The starting design is a 120-residue nanobody that rests all three CDR loops against helices and loops of its target, a beta-lactamase from Armatimonas. All structures and binding effects described here come from computation, not from measurement.

Target sequence: MSELFDKNFPGEGGGAVTVVGSHIARFGVGLDQRVVPCSTFKIVLAHLALEAKLVKGPDELWKFTGKKSGRKEWDRDLSLRTALETSAEWYFQQVARKLGAERLRAGVKKIGYGSGWSGKDPALAWHDGTITISPVEHVLLMQRLSAGTWPFPLELQNTVKKCLAYSVDSNVTLWGKTGSSGKGKDGRSLGWYVGAFSRQGETTAFAILRHAPGAIGPQVRERLVQRLTTPY

Starting design: QVQLVESGGGMVQPGGSLRLSCAASGFKFQIYEMSWVRRAPGKGPEWVSTIIALGRTTSYADSVKGRFTISRDNAKNTLYLQMNSLKPEDTALYYCATKRYTDEGPKYHWGQGTQVTVSS

The predicted pose of the binder on its target:
């Protein structure tokens, strides 16, 4: 476990927290500082969408009718599964609008998510600073989700985790969600990757954050996956 | 060093079919989103299709939907483009492409391309 993570992972301005059973391990910096969750918040939105029956299941298509983003993988009809896979903004903005502020705030509260949500516009929640979470808080939520102990039916939690699955070697299972911010005033951005992996019968929950120039979620995920796979 | 080598191009009549291949090396192919891009004579690059690693989601330009199919074989480190019902406007140099993330941001990689010519 410690050979996968060290003080230099996932790079400049970054750190990771892991949980295996009752053991928390900390690597690098920034682990107790709350920041915006970015698209990692879509894990919460997915649970709330299914709970509220905004979709019949993970593969029901919602029609794309909004403004083109210029990204072809977003500018199409999407299901919950494909929206999570591509991190499509319009889909989750619609989820947030359909939930409304009351249900979003209550959902965040019952999950026990970071700071709680103090905002007014649910479609901006994961970007505007009105909800924040630290890597330490995030990994504990990922451990609970891995164990099926979020306050939702187990089958619902399993459905969301299946939508978050990511391909690795045949001996490793991985599910997780990336998050990326735009460039801040200081030229730095956030890159998140949170979830869990299993190998050799052991499950590790993780929260990984990089706060540095050029940081984005897919970069962080790529680095974890490279550590989980054999050299090419 | 990332290497992408396209093959399978050629001359074909309208309505015909071709299957393009892209052999990848120098990186862990299975974890990367892959794309096909084409460049017609005298024109800039046009995105054709993308396949992401996670969930195997695919997407296509409107001009090729229903006629082209992107696929990949991670065991062989190979990307494919099946092109059916070819039209003269599909004539182009076809490139295999990927994006990798460095400390400084994304870096794009391209092959040399394979020529597809559709004419009577």
């Amino acid at each position: 476990m410690s050979e996968l993570f060290d003080k230099n992972f996932p790079g400049e301005g970054g750190g990771a927290v892991t949980v295996v059973g009752s053991h928390i391990a900390r690597f690098g910096v920034g682990l107790d500082q709350r920041v915006v969750p970015c698209s990692t918040f879509k894990i919460v939105l997915a649970h709330l969408a299914l709970e509220a029956k905004l979709v019949k299941g993970p593969d029901e298509l919602w029609k794309f009718t909004g403004k083109k983003s210029g990204r072809k993988e977003w500018d199409r009809d999407l299901s919950l599964r494909t929206a999570l896979e591509t991190s499509a903004e319009w889909y989750f903005q619609q989820v947030a609008r359909k939930l409304g502020a009351e249900r979003l705030r209550a959902g965040v509260k019952k999950i026990g998510y970071g700071s709680g949500w103090s905002g007014k516009d649910p479609a901006l929640a994961w970007h505007d600073g009105t909800i924040t979470i630290s890597p330490v808080e995030h990994v504990l939520l990922m451990q609970r989700l891995s164990a099926g102990t979020w306050p939702f039916p187990l089958e619902l939690q399993n459905t969301v985790k299946k939508c978050l699955a990511y391909s690795v070697d045949s001996n490793v299972t991985l599910w997780g969600k990336t998050g990326s911010s735009g460039k801040g005033k200081d030229g730095r951005s956030l890159g998140w990757y949170v979830g869990a992996f299993s190998r050799q019968g052991e499950t590790t929950a993780f929260a990984i954050l990089r706060h540095a120039p050029g940081a984005i979620g897919p970069q962080v995920r790529e680095r974890l996956v490279q550590r989980l796979t054999t050299p090419y | 060093q990332v290497q992408l080598v396209e093959s399978g191009g050629g001359m074909v009549q309208p309505g015909g079919s071709l299957r393009l291949s892209c052999a990848a090396s120098g990186f862990k192919f299975q974890i990367y989103e892959m794309s096909w891009v084409r460049r017609a004579p005298g024109k800039g690059p046009e995105w054709v299709s993308t396949i992401i690693a996670l969930g195997r989601t695919t997407s296509y330009a409107d001009s090729v939907k229903g006629r082209f199919t992107i696929s990949r074989d991670n065991a062989k480190n190979t990307l494919y483009l099946q092109m059916n019902s070819l039209k003269p406007e599909d004539t182009a140099l076809y490139y295999c492409a990927t994006k990798r993330y460095t400390d400084e941001g994304p870096k794009y990689h391209w092959g040399q391309g394979t020529q597809v010519t559709v004419s009577s």

Numbering is sequential along each chain and follows no antibody scheme. In CDR1, Lys28 hydrogen-bonds to the backbone near the target's C-terminus, Ile31 lies against target Val225, and Tyr32 reaches target Glu222 and Gln226. Thr57 in CDR2 hydrogen-bonds to target Glu85, and framework Trp47 leans on target Lys72. In CDR3, Tyr101 covers target Ile216, Pro218 and Gln219, while Asp103 pairs with target Arg223.

Round 1 is Y32F/D103G, which removes the hydroxyl facing target Glu222 and Gln226 and the salt bridge to target Arg223. Think of the pair as a predicted downgrade to binding. The variant cannot be placed reliably on the target. Either polar loss could be responsible, and the starting design stays.

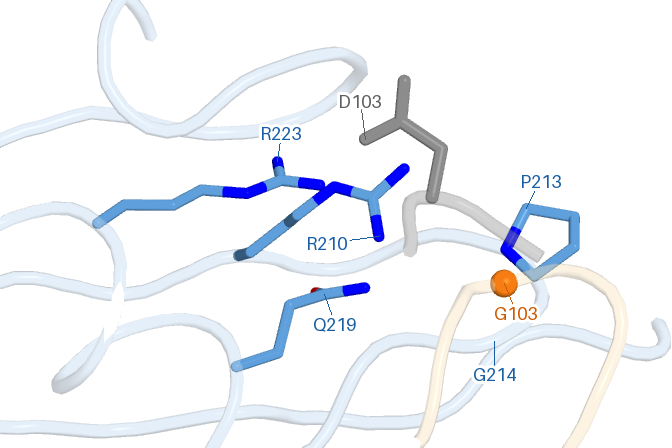
D103G laid onto the earlier pose near target Arg210, Gln219 and Arg223, with the old side chain gray, the new one orange and target residues blue. Here and below, any dashes link polar atoms that lie close in one sampled model; a bond that most other predictions lack is treated as absent in the text.

Round 2, K28W, replaces the lysine that hydrogen-bonds to the backbone of target Gln226, Thr229 and Thr230. It appears to impair modelled binding relative to the starting design. No dependable pose emerges, plausibly because a rigid indole cannot serve several carbonyls as a flexible lysine can.

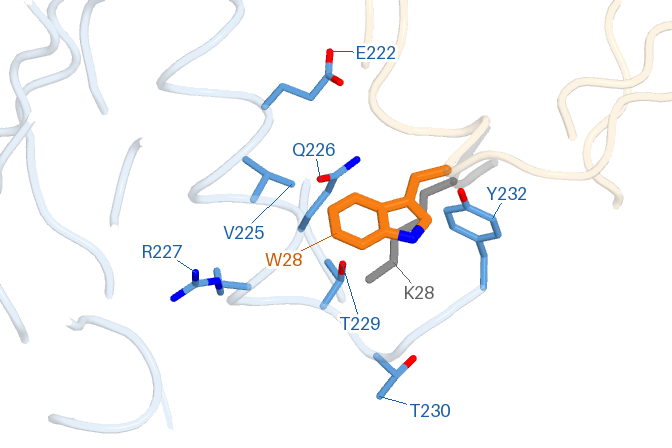
K28W laid onto the earlier pose, beside target Gln226, Thr229 and Thr230.

Round 3, K28L, changes the same lysine, which also rests against target Thr229, Pro231 and Tyr232. Predicted affinity is lower than for the starting design, and the placement is again uncertain. Leucine offers hydrocarbon without an amine, suggesting that packing alone is insufficient here.

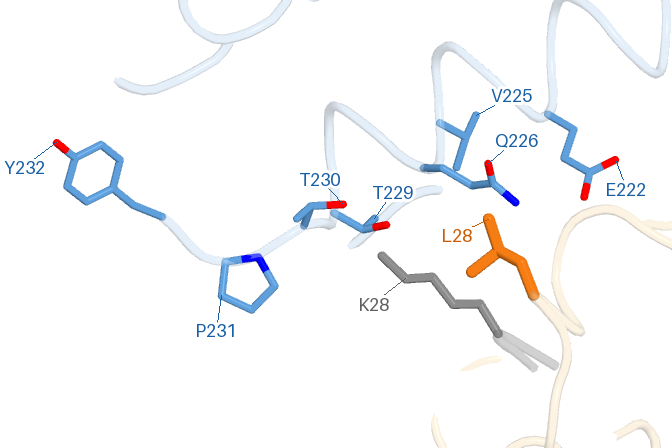
K28L with target Gln226, Thr229, Pro231 and Tyr232.

Round 4, T58K, alters a CDR2 threonine that only grazes target Arg76. One would expect this variant to bind about as tightly as the starting design, and it is not kept. The lysine stays just as peripheral. Binder Arg56 gains packing on target Arg81 and Glu85, perhaps offset by repulsion between the arginines.

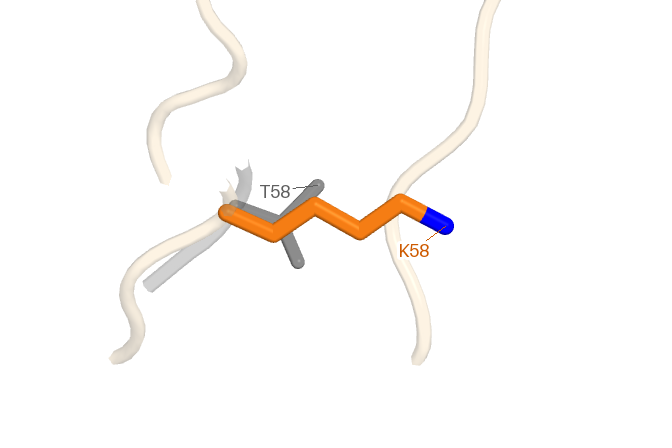
T58K, with no target residue close enough to draw.

Round 5, Y32R, exchanges the tyrosine bonded to target Glu222 and Gln226. Think of it as neutral for predicted binding, so the tyrosine stays. Arginine forms a salt bridge with target Glu222, which may compensate for the tyrosine's bonds and for a lost bond from binder Lys28 to the backbone of target Thr229.

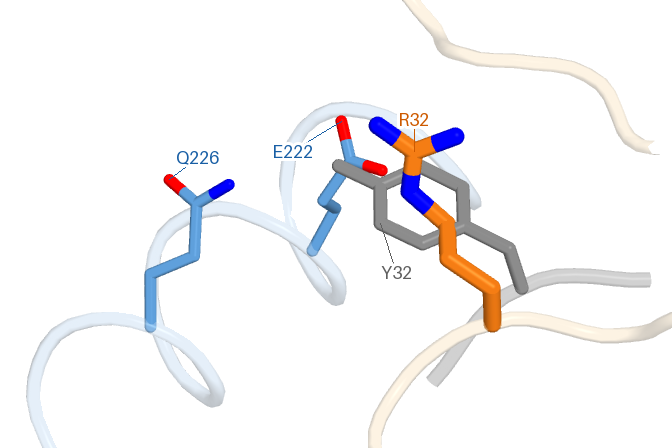
Y32R with target Glu222 and Gln226.

Round 6, L54F, enlarges a CDR2 leucine that scarcely reaches target Tyr166 and Ser167. It appears to improve computed binding, giving the new best design so far. Phe54 lies against target Ser167, Val168, Asp169, Val225 and Thr229, and the backbone of binder Ala53 gains a hydrogen bond to target Ser167. The larger ring probably covers a partly hydrophobic surface that leucine leaves open.

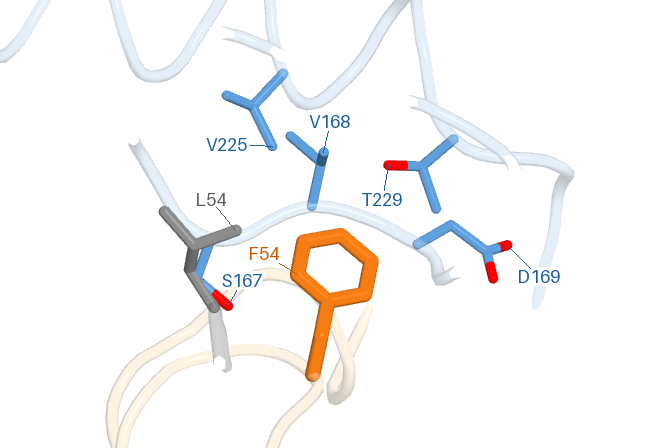
L54F, with the old binder laid onto the new pose, near target Ser167, Val168 and Val225.

Round 7, R100E, reverses the charge of a CDR3 arginine that brushes target Glu222. Predicted affinity falls below that of the best design so far. The glutamate's contact is equally marginal, so the contacts do not explain the drop, although longer-range repulsion is possible.

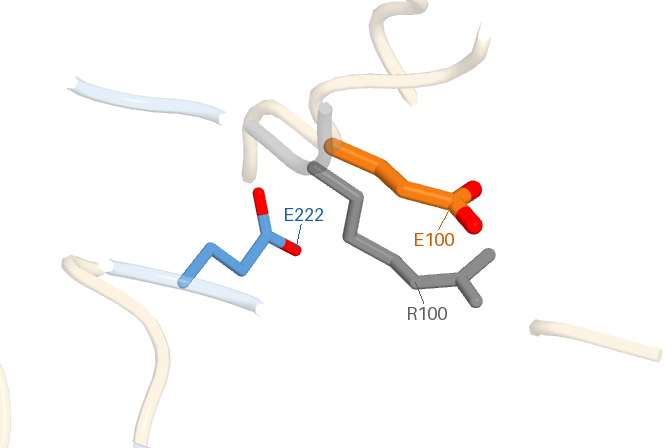
R100E with target Glu222.

Round 8, K28Q/F54L, replaces the lysine bonded to the backbone of target Gln226 and Thr229 and withdraws the ring from target Val168 and Val225. One would expect much weaker binding than with the best design so far. There is no trustworthy pose to inspect. Undoing L54F probably accounts for some of the loss, and neutral glutamine may hold backbone carbonyls less well than lysine.

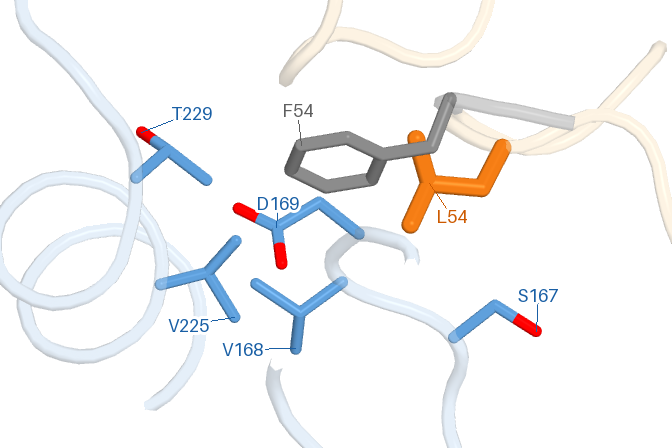
F54L with target Ser167, Val168, Val225 and Thr229.

Round 9 is G26R/A53S. Binder Gly26 has no stable target contact, while the Ala53 backbone bonds to target Ser167. Think of this pair as a downgrade to modelled binding. Neither new residue engages the target steadily. Binder Trp47 regains target Lys72, but Tyr32 loses its bond to target Glu222 and Phe54 leaves target Val225. These indirect losses may matter, though neither substitution can be singled out.

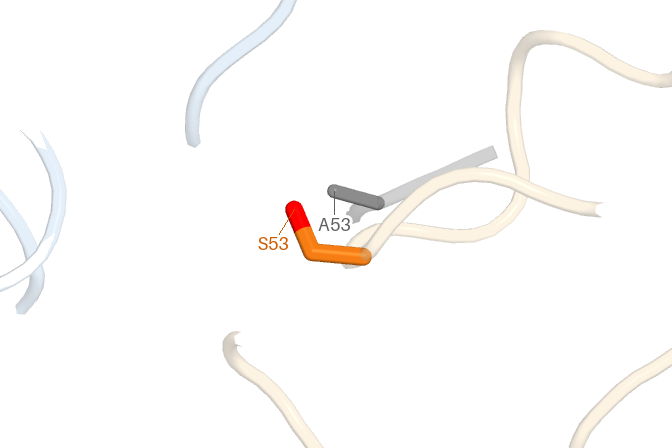
A53S, with no target residue within drawing distance.

Round 10, Y32Q, revisits the tyrosine that lies on target Glu222 and bonds to it and to Gln226. The substitution appears to impair predicted binding severely, and no reliable pose is found. Since arginine is tolerated in round 5, the position may need a long hydrogen-bond donor, with glutamine falling short.

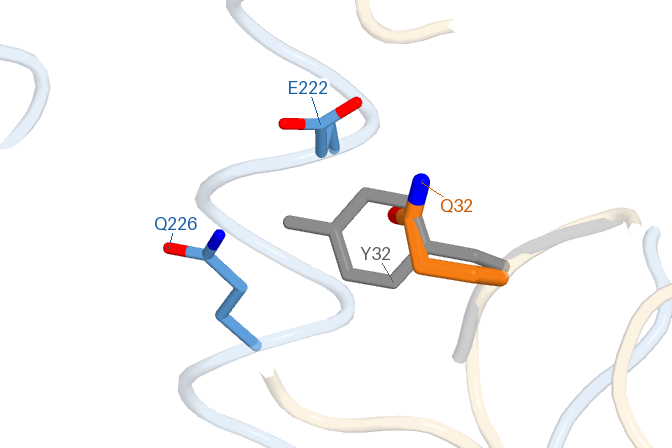
Y32Q laid onto the earlier pose, beside target Glu222 and Gln226.

Round 11, F29V, shrinks a CDR1 residue with no lasting target contact. Predicted affinity is much higher, and F29V joins L54F in the best design so far. Val29 makes no steady contact either, but the pose shifts. Binder Lys28 gains a salt bridge to target Asp169, Gln30 meets target Tyr166, and Trp47 meets target Lys72. In exchange, Lys28 loses its bond to the backbone of target Thr229, and Ile31 leaves target Gln226 and Thr229. The smaller side chain probably acts indirectly, letting CDR1 settle differently.

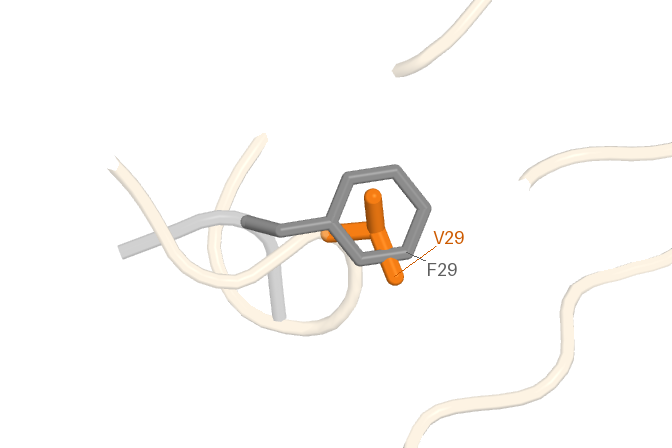
F29V, with the old binder laid onto the new pose and no target residue near enough to draw.

Round 12 tries R100E in the shifted pose, where the arginine still only skims target Glu222. One would expect binding about as tight as with the best design so far, and the substitution is dropped. Glutamate also stays at the margin. The contrast with round 7 suggests that a substitution's cost depends on the surrounding design.

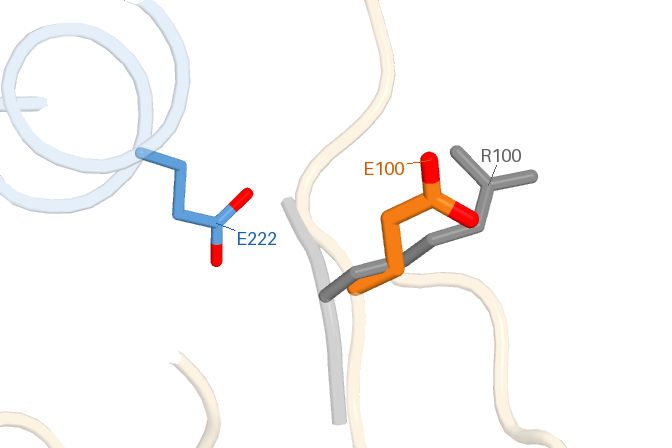
R100E beside target Glu222.

Round 13, G26P, changes a glycine that now shares a backbone-to-backbone hydrogen bond with target Tyr232. Think of it as neutral for computed binding, and it is not carried forward. Proline keeps the bond, presumably through its carbonyl, which needs no particular side chain.

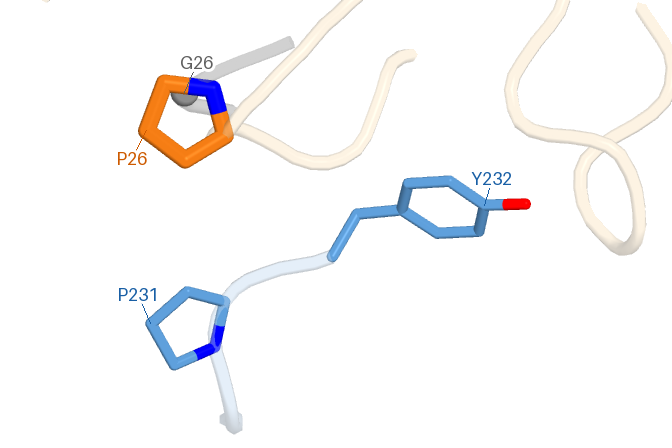
G26P with target Pro231 and Tyr232.

Round 14 is F54K/D103T. Binder Phe54 now sits against target Tyr166, Val168, Arg221 and Val225, and Asp103 pairs with target Arg210 and Arg223. The combination appears to impair modelled binding greatly. Lys54 lies along target Leu164, Ala165 and Tyr166, while Thr103 merely touches target Arg210. Lost hydrophobic cover and lost salt bridges are both plausible causes.

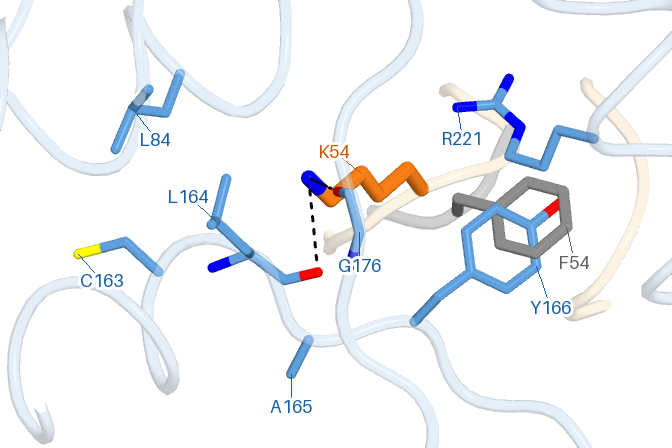
F54K with target Leu164, Ala165, Tyr166 and Arg221.

Round 15, Q30F/E33D, changes the CDR1 glutamine resting on target Tyr166 and a glutamate without a steady partner. Predicted affinity is higher, and both substitutions enter the best design so far. Phe30 spreads over target Tyr166, Val168 and Val225. Binder Ile31 and Tyr32 gain contacts with target Glu222 while releasing target Val225 and Gln226, respectively, and Lys28 loses its salt bridge. Asp33 sits near the like charge of target Glu73. Added aromatic packing is a plausible explanation, but the substitutions are not tested separately.

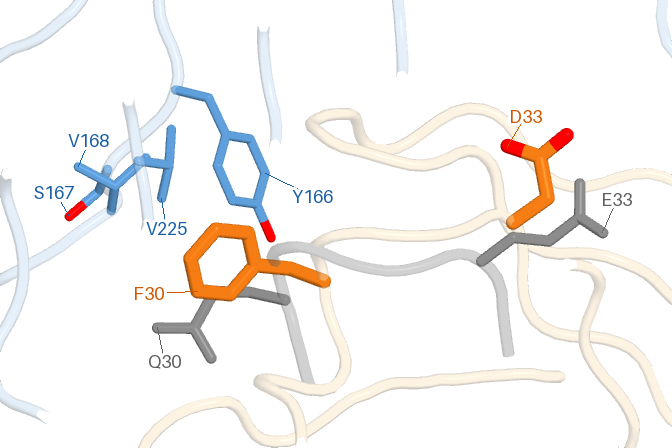
Q30F/E33D with target Tyr166, Val168 and Val225.

Round 16, F54S/T58A, replaces the ring on the target's Tyr166 patch and a threonine whose backbone bonds to target Arg76. One would expect far weaker binding than with the best design so far. Ser54 touches target Tyr166 and bonds to the backbone of target Glu85, but no longer reaches the valines, and binder Tyr32 loses its bond to target Glu222. Ala58 keeps the backbone bond, which points toward the missing ring without proving it responsible.

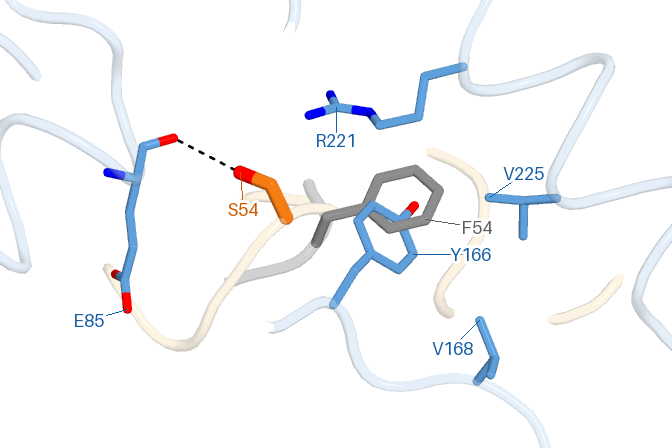
F54S with target Glu85, Tyr166, Val168 and Val225.

Round 17, F54E/R56K, changes the same ring and the arginine salt-bridged to target Glu85. Think of the pair as a predicted downgrade to binding. Glu54 forms a salt bridge with target Arg221 and still touches target Tyr166, but leaves the valines. Lys56 retains only the backbone bond to target Glu85. The new ion pair apparently cannot repay these losses.

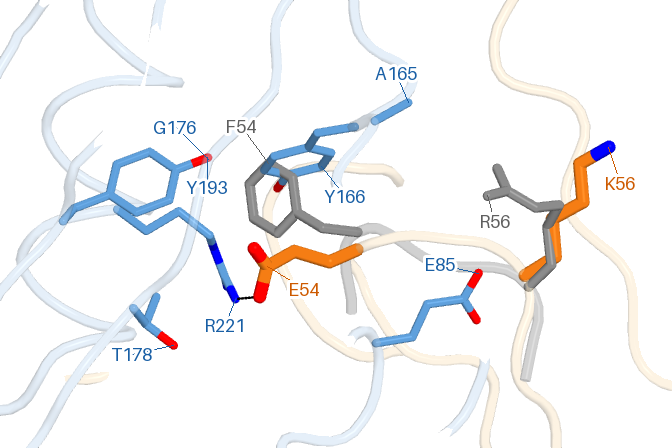
F54E/R56K with target Glu85, Tyr166 and Arg221.

The best design overall comes from round 15 and carries F29V/Q30F/E33D/L54F. It is predicted to bind far better than the starting design, with a confidently modelled interface.

Final design: QVQLVESGGGMVQPGGSLRLSCAASGFKVFIYDMSWVRRAPGKGPEWVSTIIAFGRTTSYADSVKGRFTISRDNAKNTLYLQMNSLKPEDTALYYCATKRYTDEGPKYHWGQGTQVTVSS

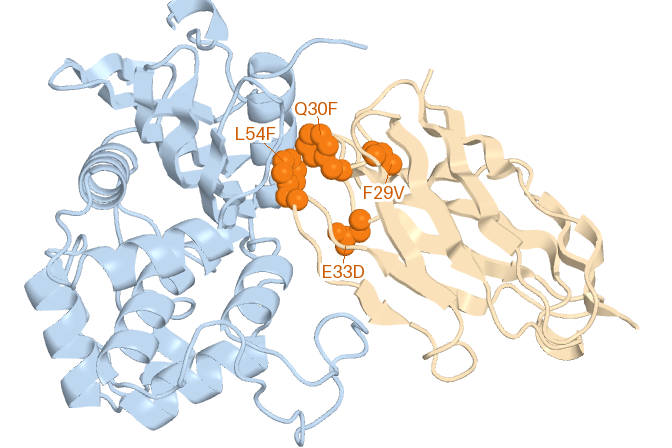
The whole final complex, with the target pale blue, the binder pale orange and side chains that differ from the start as orange spheres.

For this target, the predictions favor aromatic side chains at binder positions 54 and, less certainly, 30, covering target Tyr166, Val168 and Val225. They also prefer valine to phenylalanine at position 29, probably for loop shape. Around that patch, the favored design has lysine at 28 for the target's C-terminal backbone and a long donor at 32 for target Glu222. It keeps Tyr101 on target Ile216 and Pro218, Arg56 opposite target Glu85, and Asp103 opposite target Arg210 and Arg223, although none of these three is tested alone. The predictions discourage hydrophobic replacements at 28, glutamine at 32, and combinations that put a small or charged residue at 54 or remove the acid at 103.